# Tracing substitutions in a nanobody against PatD

The target was the heterocyst frequency control protein PatD from Planktothrix.

Target sequence: MLSKSTSQAIDQFQNTLKQLHTTLILVPFDSTDLKQTFQQAKVTFQTQIMGINESDFDPPVESKIQSYLTETHKQMRLLEMDLKFLQASHQSATFRTRLTQIQNRLDLLLSYGEAILKDV

Starting nanobody, numbered sequentially along the chain: QVQLQESGGGLVQPGGSLRLSCAASGDISSIRLWGWYRQAPGHQRELVAVKIDEEHTGYTESVKGRFTISRDNARKMVYLQMNSLKPEDTAVYYCNANRRYRVSTTPTKDSYWGQGTQVTVSS

Predicted complex (target, then binder):
């Protein structure tokens, strides 16, 4: 089972991802707002998620937390790259492709958090 | 497996208000994103407002401050309160429910649409 503090940390991170999602999907979006909402998610990930110690949990839960941390870290790195490419996109077709990729990545990140919170 | 039905459209003068309702039936527990879209004659359907939960909503710039999306989960209702209506708000308005955190105007297996309700803002 997840501890209360671990669940709260994941909830806080999920909220930053939801904020980023609503900022992004209503085009045109403010690039300053997009940078700020991503930075909020990144800081929350670094300060509250990366500090979760999976060894504090029994093996079935430990393994799920390890998978969550590994996959979420990967997706956050890729999301940062996607957002940099989005801001550099000057052609409408490229821009739309990047938006779709980012939406899919956010859906995946949100799904990871939903899954680990449900297993509590 | 979700069915949506909009209501509340009509003819209103500029500056007026309307409240659109979207009644959902079926199992809505898997819905992640609720939205309102609109389509004016000769234009593509566009996203107007989205809602994930009570803390996370978004609005297209042209309606920000004038429209409010809300939800009553117990009654399986989604609303769009439209204030300070302008002629450019004239359109068919569609309710949408999505099982993913995605927006799309194309049909998908994760997306459910209502039939639409006409809003006409005219003198």
């Amino acid at each position: 089972m997840l501890s209360k503090s671990t669940s709260q940390a994941i909830d806080q991170f999920q909220n930053t991802l939801k904020q980023l999602h609503t900022t992004l999907i209503l085009v045109p979006f403010d690039s300053t707002d997009l940078k700020q909402t991503f930075q909020q998610a990144k800081v929350t990930f670094q300060t509250q998620i990366m500090g979760i110690n999976e060894s504090d949990f029994d093996p079935p839960v430990e393994s799920k937390i390890q998978s969550y941390l590994t996959e979420t870290h990967k997706q956050m790195r890729l999301l940062e790259m996607d957002l940099k490419f989005l801001q550099a996109s000057h052609q409408s077709a490229t821009f739309r492709t990047r938006l779709t990729q980012i939406q899919n990545r956010l859906d995946l990140l949100l799904s990871y958090g939903e899954a680990i919170l449900k297993d509590v | 497996q979700v069915q949506l039905q909009e209501s509340g459209g009509g003819l209103v003068q500029p500056g007026g208000s309307l409240r659109l309702s979207c009644a959902a039936s079926g199992d809505i527990s898997s819905i992640r994103l609720w939205g309102w879209y609109r389509q004016a004659p000769g234009h593509q359907r566009e996203l107007v407002a989205v809602k994930i939960d009570e803390e996370h909503t978004g609005y297209t710039e042209s309606v920000k401050g004038r429209f409010t999306i809300s939800r009553d989960n117990a009654r399986k209702m989604v609303y769009l309160q439209m204030n300070s209506l302008k002629p450019e708000d004239t359109a068919v308005y569609y309710c949408n429910a999505n099982r993913r955190y995605r927006v799309s105007t194309t049909p998908t297996k994760d997306s459910y649409w209502g039939q639409g309700t006409q809003v006409t803002v005219s003198s």

All structures and outcomes here were predicted by computer and assessed at the binding interface, not measured.

## 1. Candidate S104T

With S104T, predicted binding stayed put. Binder position 104 lies in CDR3, and neither serine nor threonine made lasting contact with the target there. The added methyl group apparently had nothing to engage, and the starting design remained the current lead.

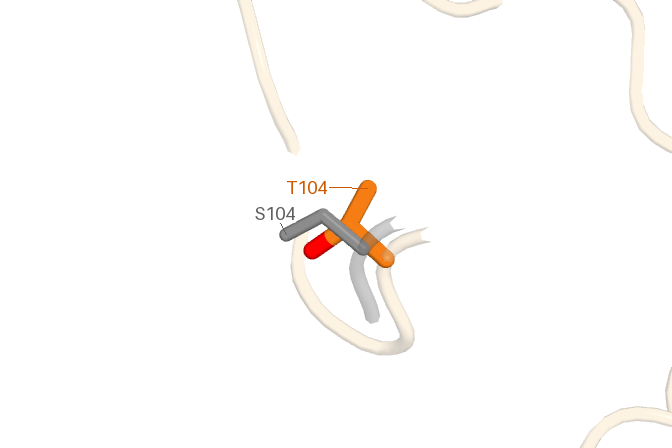
S104T, with the old side chain gray and the new one orange; target residues, blue in the close-ups, are too distant to appear here. Throughout, dashed lines are the polar contacts of just the one model drawn; the text follows the consensus of the predictions, so the two can differ.

## 2. Candidate T57I

Once T57I was made in CDR2, the modelled interaction was about as strong as in the current lead. Threonine only grazed target T22, and isoleucine did the same. A greasier side chain probably gains little unless it can be buried. The substitution was not kept.

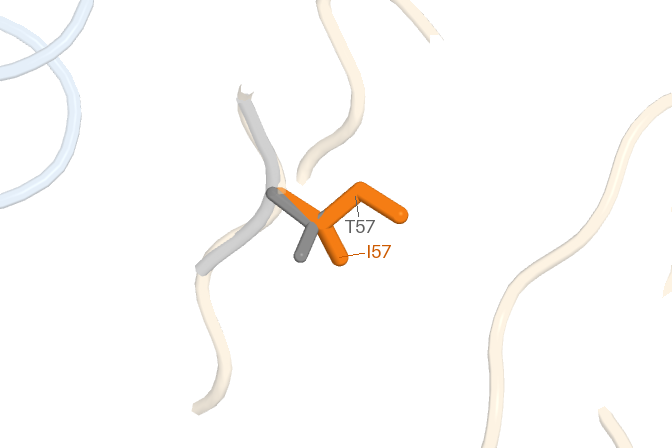
T57I, with no target residue near enough to be drawn.

## 3. Candidate E55R

With E55R in CDR2, the binder was predicted to grip the target more tightly than the current lead did. Glutamate had merely brushed target N15, whereas arginine hydrogen-bonded to it and formed a salt bridge with target D11. A long, positive side chain plausibly suited this acidic, polar stretch of helix better than another negative charge. This candidate became the current lead.

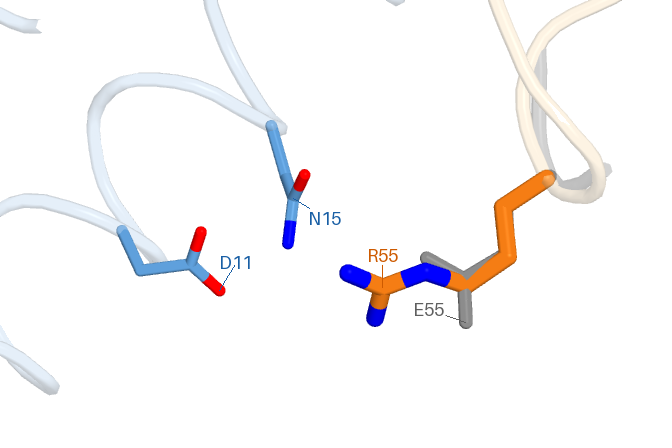
E55R beside target D11 and N15.

## 4. Candidate L33I + R99L

When L33I + R99L was assessed, the binder outperformed the current lead in prediction. In CDR1, L33 had packed against target H21, which I33 only skimmed. In CDR3, position 99 had no persistent target contact as either residue. Elsewhere, binder R32 lost its packing on target E114, binder I52 its packing on target T22, and binder R102 its hydrogen bond to target N104.

These losses do not explain the gain, and neither substitution can be credited alone. Both were carried forward.

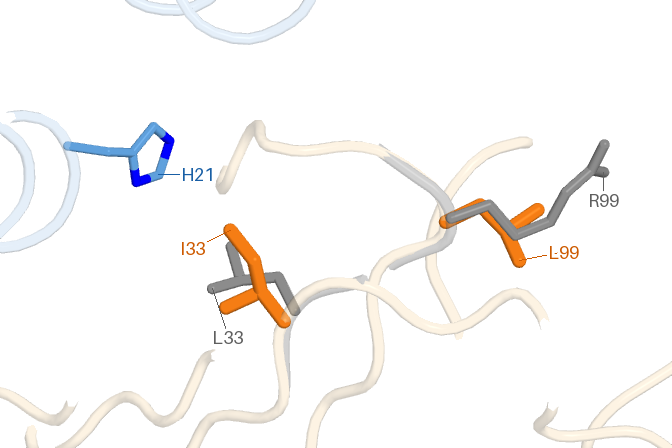
L33I + R99L, shown with target H21.

## 5. Candidate V103Q

The computed outcome of V103Q in CDR3 was a less stable complex. Valine had rested against target I25 while its backbone hydrogen-bonded to target Q103. The new glutamine still reached I25, but the backbone bond disappeared. A compact, branched side chain may hold the loop in a better position for that bond, and valine was retained.

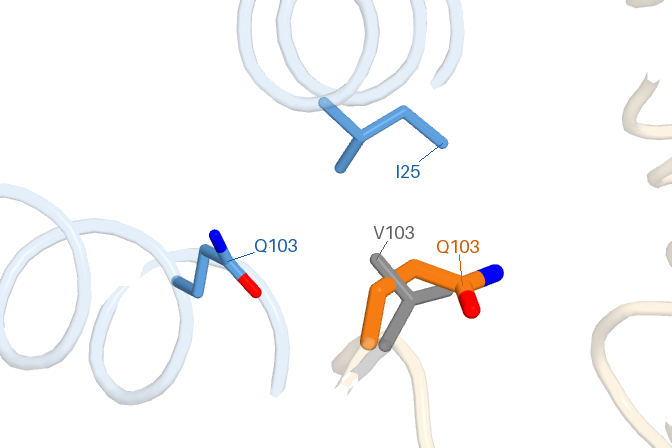
V103Q next to target I25 and Q103.

## 6. Candidate Y59W + Y101T

Y59W + Y101T likely disfavored complex formation, with a large predicted loss. Y59 in CDR2 had only lightly touched target L26. Y101 in CDR3 had packed against target D107, L110 and E114, hydrogen-bonded to E114, and bonded through its backbone to target H21 and D107.

The candidate could not be placed on the target with confidence, so its contacts were unknown. Losing Y101 was the more plausible cause, although the pair could not prove it. Both substitutions were dropped.

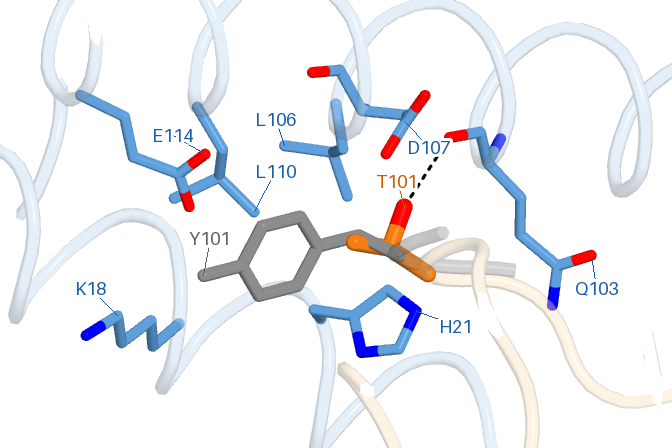
Y101T among target residues including H21, D107, L110 and E114.

## 7. Candidate V103H

With V103H, predicted binding went down. Like glutamine, histidine kept the packing on target I25 but lost the backbone hydrogen bond to target Q103. Binder R102 also came off that target residue, while binder I52 gained packing on target H21. Both larger, more polar replacements had now cost the same bond, suggesting that valine's shape mattered here. The current lead was unchanged.

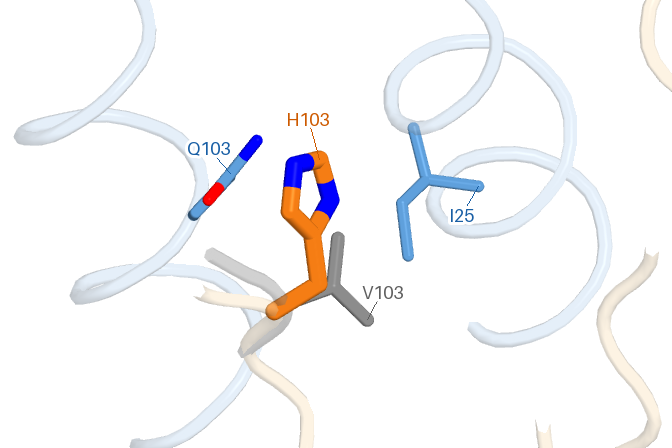
V103H next to target I25 and Q103.

## 8. Candidate R32L

Once R32L was made in CDR1, the modelled interaction with the target was undermined. Arginine had formed a salt bridge with target E114, whereas leucine scarcely reached it. A shorter hydrocarbon side chain offers a carboxylate neither charge nor hydrogen bonds, which probably accounted for the loss. R32 stayed.

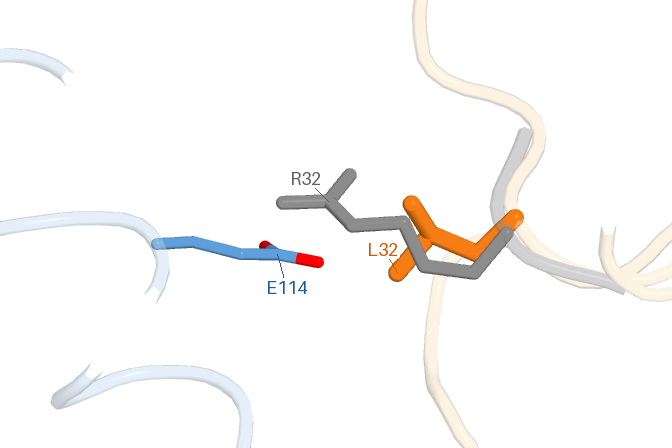
R32L facing target E114.

## 9. Candidate I33N

With I33N in CDR1, the binder was expected to hold the target far more loosely than the current lead did. Isoleucine's faint contact with target H21 vanished. Binder H56 also lost its packing on target Q19 and binder V103 its backbone bond to target Q103, although binder R102 regained a hydrogen bond to target N104.

Such scattered changes suggested that a hydrophobic residue at position 33, leucine or isoleucine, helped support the binding loops. Isoleucine was retained.

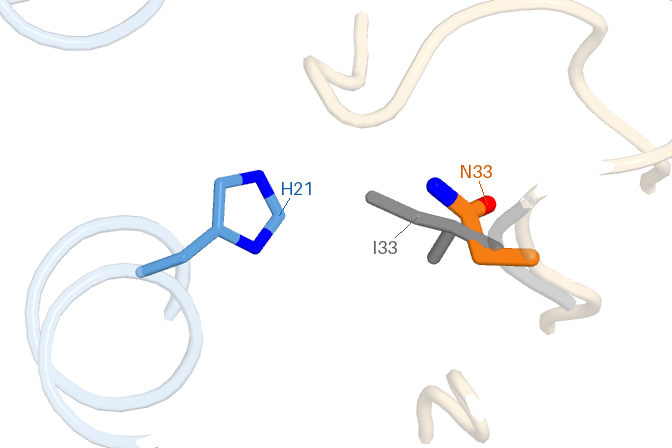
I33N near target H21.

## 10. Candidate R102K

On assessment, R102K in CDR3 was predicted to perform like the current lead. Arginine had packed on target Q103 and formed a salt bridge with target D107. Lysine kept the packing and lost the bridge, instead lying against target N104 and hydrogen-bonding to it. Either the new contacts compensated or the bridge had been worth little. The substitution was not adopted.

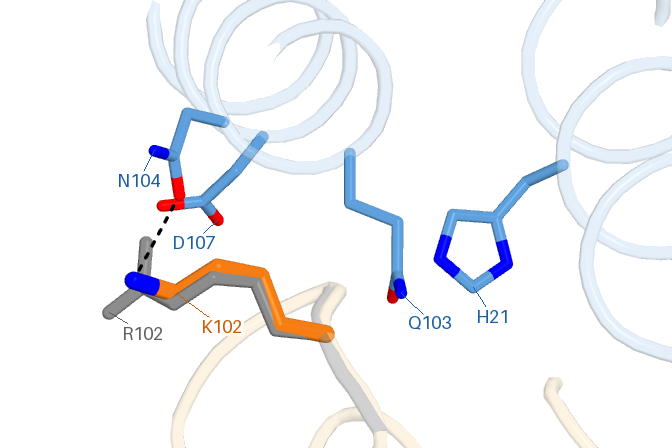
R102K with target H21, Q103, N104 and D107.

## 11. Candidate Y101G

The predicted outcome of Y101G was a severely destabilized complex. No reliable binding arrangement emerged to replace the one in which tyrosine engaged target H21, D107, L110 and E114. Glycine removes the ring and makes the backbone more flexible, so it probably compromised both packing and backbone bonding. Here a change at binder position 101 alone was enough for a large loss, and tyrosine stayed.

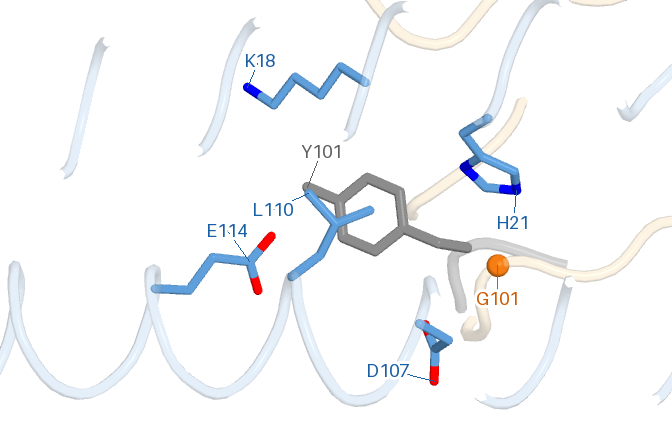
Y101G with target K18, H21, D107, L110 and E114.

## 12. Candidate G58Y

G58Y in CDR2 was predicted to disfavor complex formation strongly. Glycine had sat at the edge of contact with target T22 and L26. Tyrosine packed against L26, a loop residue, but the binder's framework residue L47 lost its own contact there. Binder R102 picked up a hydrogen bond to target N104. The bulky ring may have crowded a closely fitting spot, displacing an existing contact as it made its own. Glycine was kept.

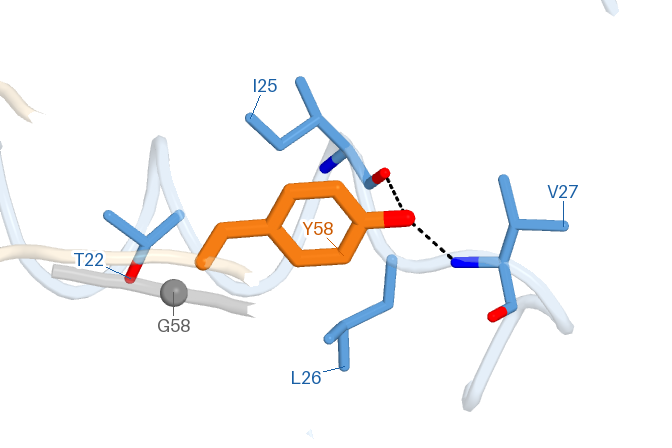
G58Y beside target T22, I25, L26 and V27.

## 13. Candidate H56N + Y101W

With H56N + Y101W, predicted binding held level. In CDR2, H56 had packed on target N15, K18 and Q19 and hydrogen-bonded to the backbone of N15. Asparagine bonded to N15 and packed only on K18, while binder R55 gained packing on N15.

In CDR3, tryptophan preserved the backbone bonds to target H21 and D107 and packed on target L110, S111 and E114, giving up the packing on D107 and the hydrogen bond to E114. Another aromatic ring thus seemed acceptable, though the substitutions could have offset each other. Neither was carried forward.

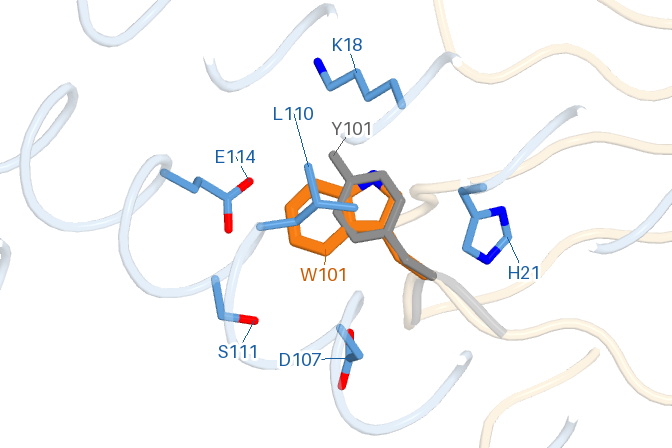
Y101W among target residues including H21, D107, L110, S111 and E114.

## 14. Candidate R32N

Once R32N was made, the computed interaction was greatly weakened. The salt bridge to target E114 gave way to a marginal contact, as it had with leucine. Polarity alone did not substitute for arginine, which pointed to a need for reach and positive charge. The contacts did not explain why asparagine cost more than leucine. The current lead stood.

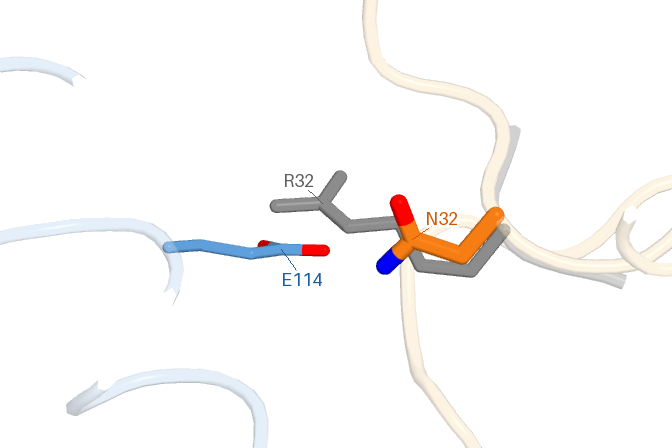
R32N facing target E114.

## 15. Candidate Y101L

With Y101L, the binder's predicted grip was far looser than that of the current lead. Leucine packed on target H21, D107 and L110, but lost the backbone hydrogen bonds and all contact with target E114. Binder R100 also came off D107.

Other binder residues gained contacts: R32 a salt bridge to target D107, I52 packing on target H21, and R102 a hydrogen bond to target N104. These did not compensate. Since tryptophan had preserved the backbone bonds, a broad aromatic ring probably seated this loop in a way leucine could not. Y101 stayed.

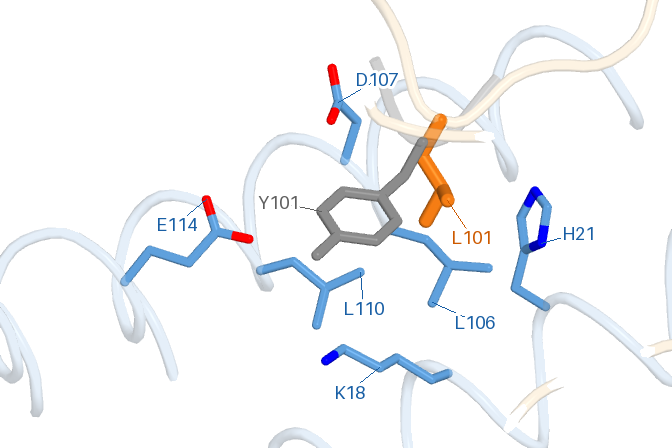
Y101L among target residues including H21, D107, L110 and E114.

## 16. Candidate T57N

When T57N was assessed, the binder matched the current lead in predicted binding. Asparagine grazed target T22 just as threonine and isoleucine had, and binder R102 gained a hydrogen bond to target N104 without evident benefit. This peripheral CDR2 position appeared indifferent to polarity, and threonine was left in place.

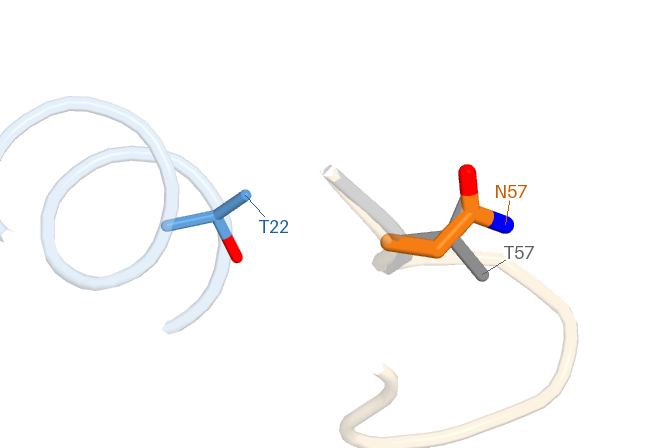
T57N near target T22.

## 17. Candidate R102V

The modelled outcome of R102V was a more stable complex. Valine kept the packing on target Q103 and gave up the salt bridge to target D107, while binder R32 regained its packing on target E114.

Lysine had also lost that bridge without penalty, so it was probably dispensable. Valine may have improved on both long, flexible residues by making the Q103 contact with less motion to restrain, though the contacts alone did not establish this. The substitution was kept.

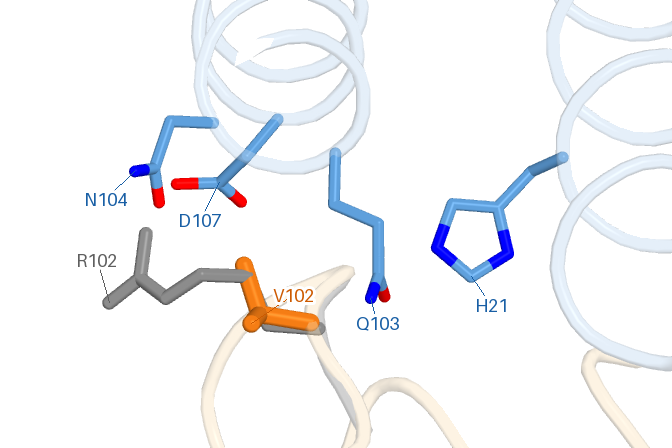
R102V with target H21, Q103, N104 and D107.

## The resulting design and what PatD wants

The best design carried L33I + E55R + R99L + R102V. Its predicted binding was far better than that of the starting nanobody, and its interface was modelled with confidence.

Final sequence: QVQLQESGGGLVQPGGSLRLSCAASGDISSIRIWGWYRQAPGHQRELVAVKIDERHTGYTESVKGRFTISRDNARKMVYLQMNSLKPEDTAVYYCNANLRYVVSTTPTKDSYWGQGTQVTVSS

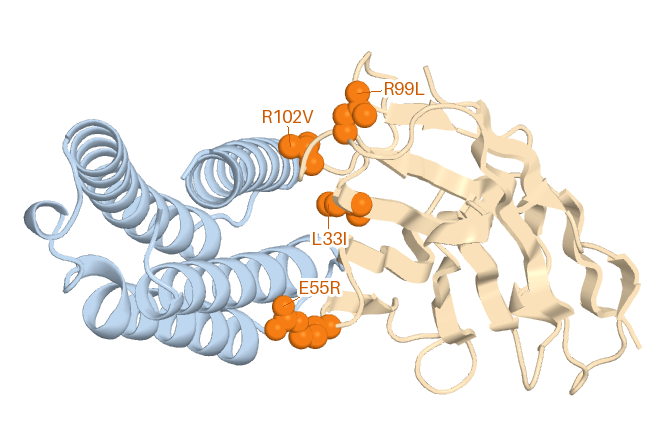
The whole final complex, with the target pale blue, the binder pale orange and side chains that differ from the start as orange spheres.

The predictions favored a large aromatic residue at binder position 101, lying against target L110 with its backbone bonded to target H21 and D107. Tyrosine filled this role, and tryptophan was tolerated alongside H56N. They also favored arginine at binder positions 32 and 55, paired with target E114 and D11, respectively. Compact valines suited binder positions 102 and 103, against target Q103 and I25, with the backbone of the latter valine bonded to target Q103.

The rest of the interface came from binder L47 and V50 on the target's hydrophobic I25 and L26 patch, I52 and D53 at target K18, H56 along target N15, K18 and Q19, and R100 on target D107. None of these binder positions was varied alone, so their preferences remained open. Binder positions 57 and 104 were indifferent to the changes tried.

The predictions argued against small or aliphatic residues at binder position 101, shorter neutral ones at 32, larger polar ones at 103, a polar residue in place of the hydrophobic one at 33, and a bulky ring in place of G58.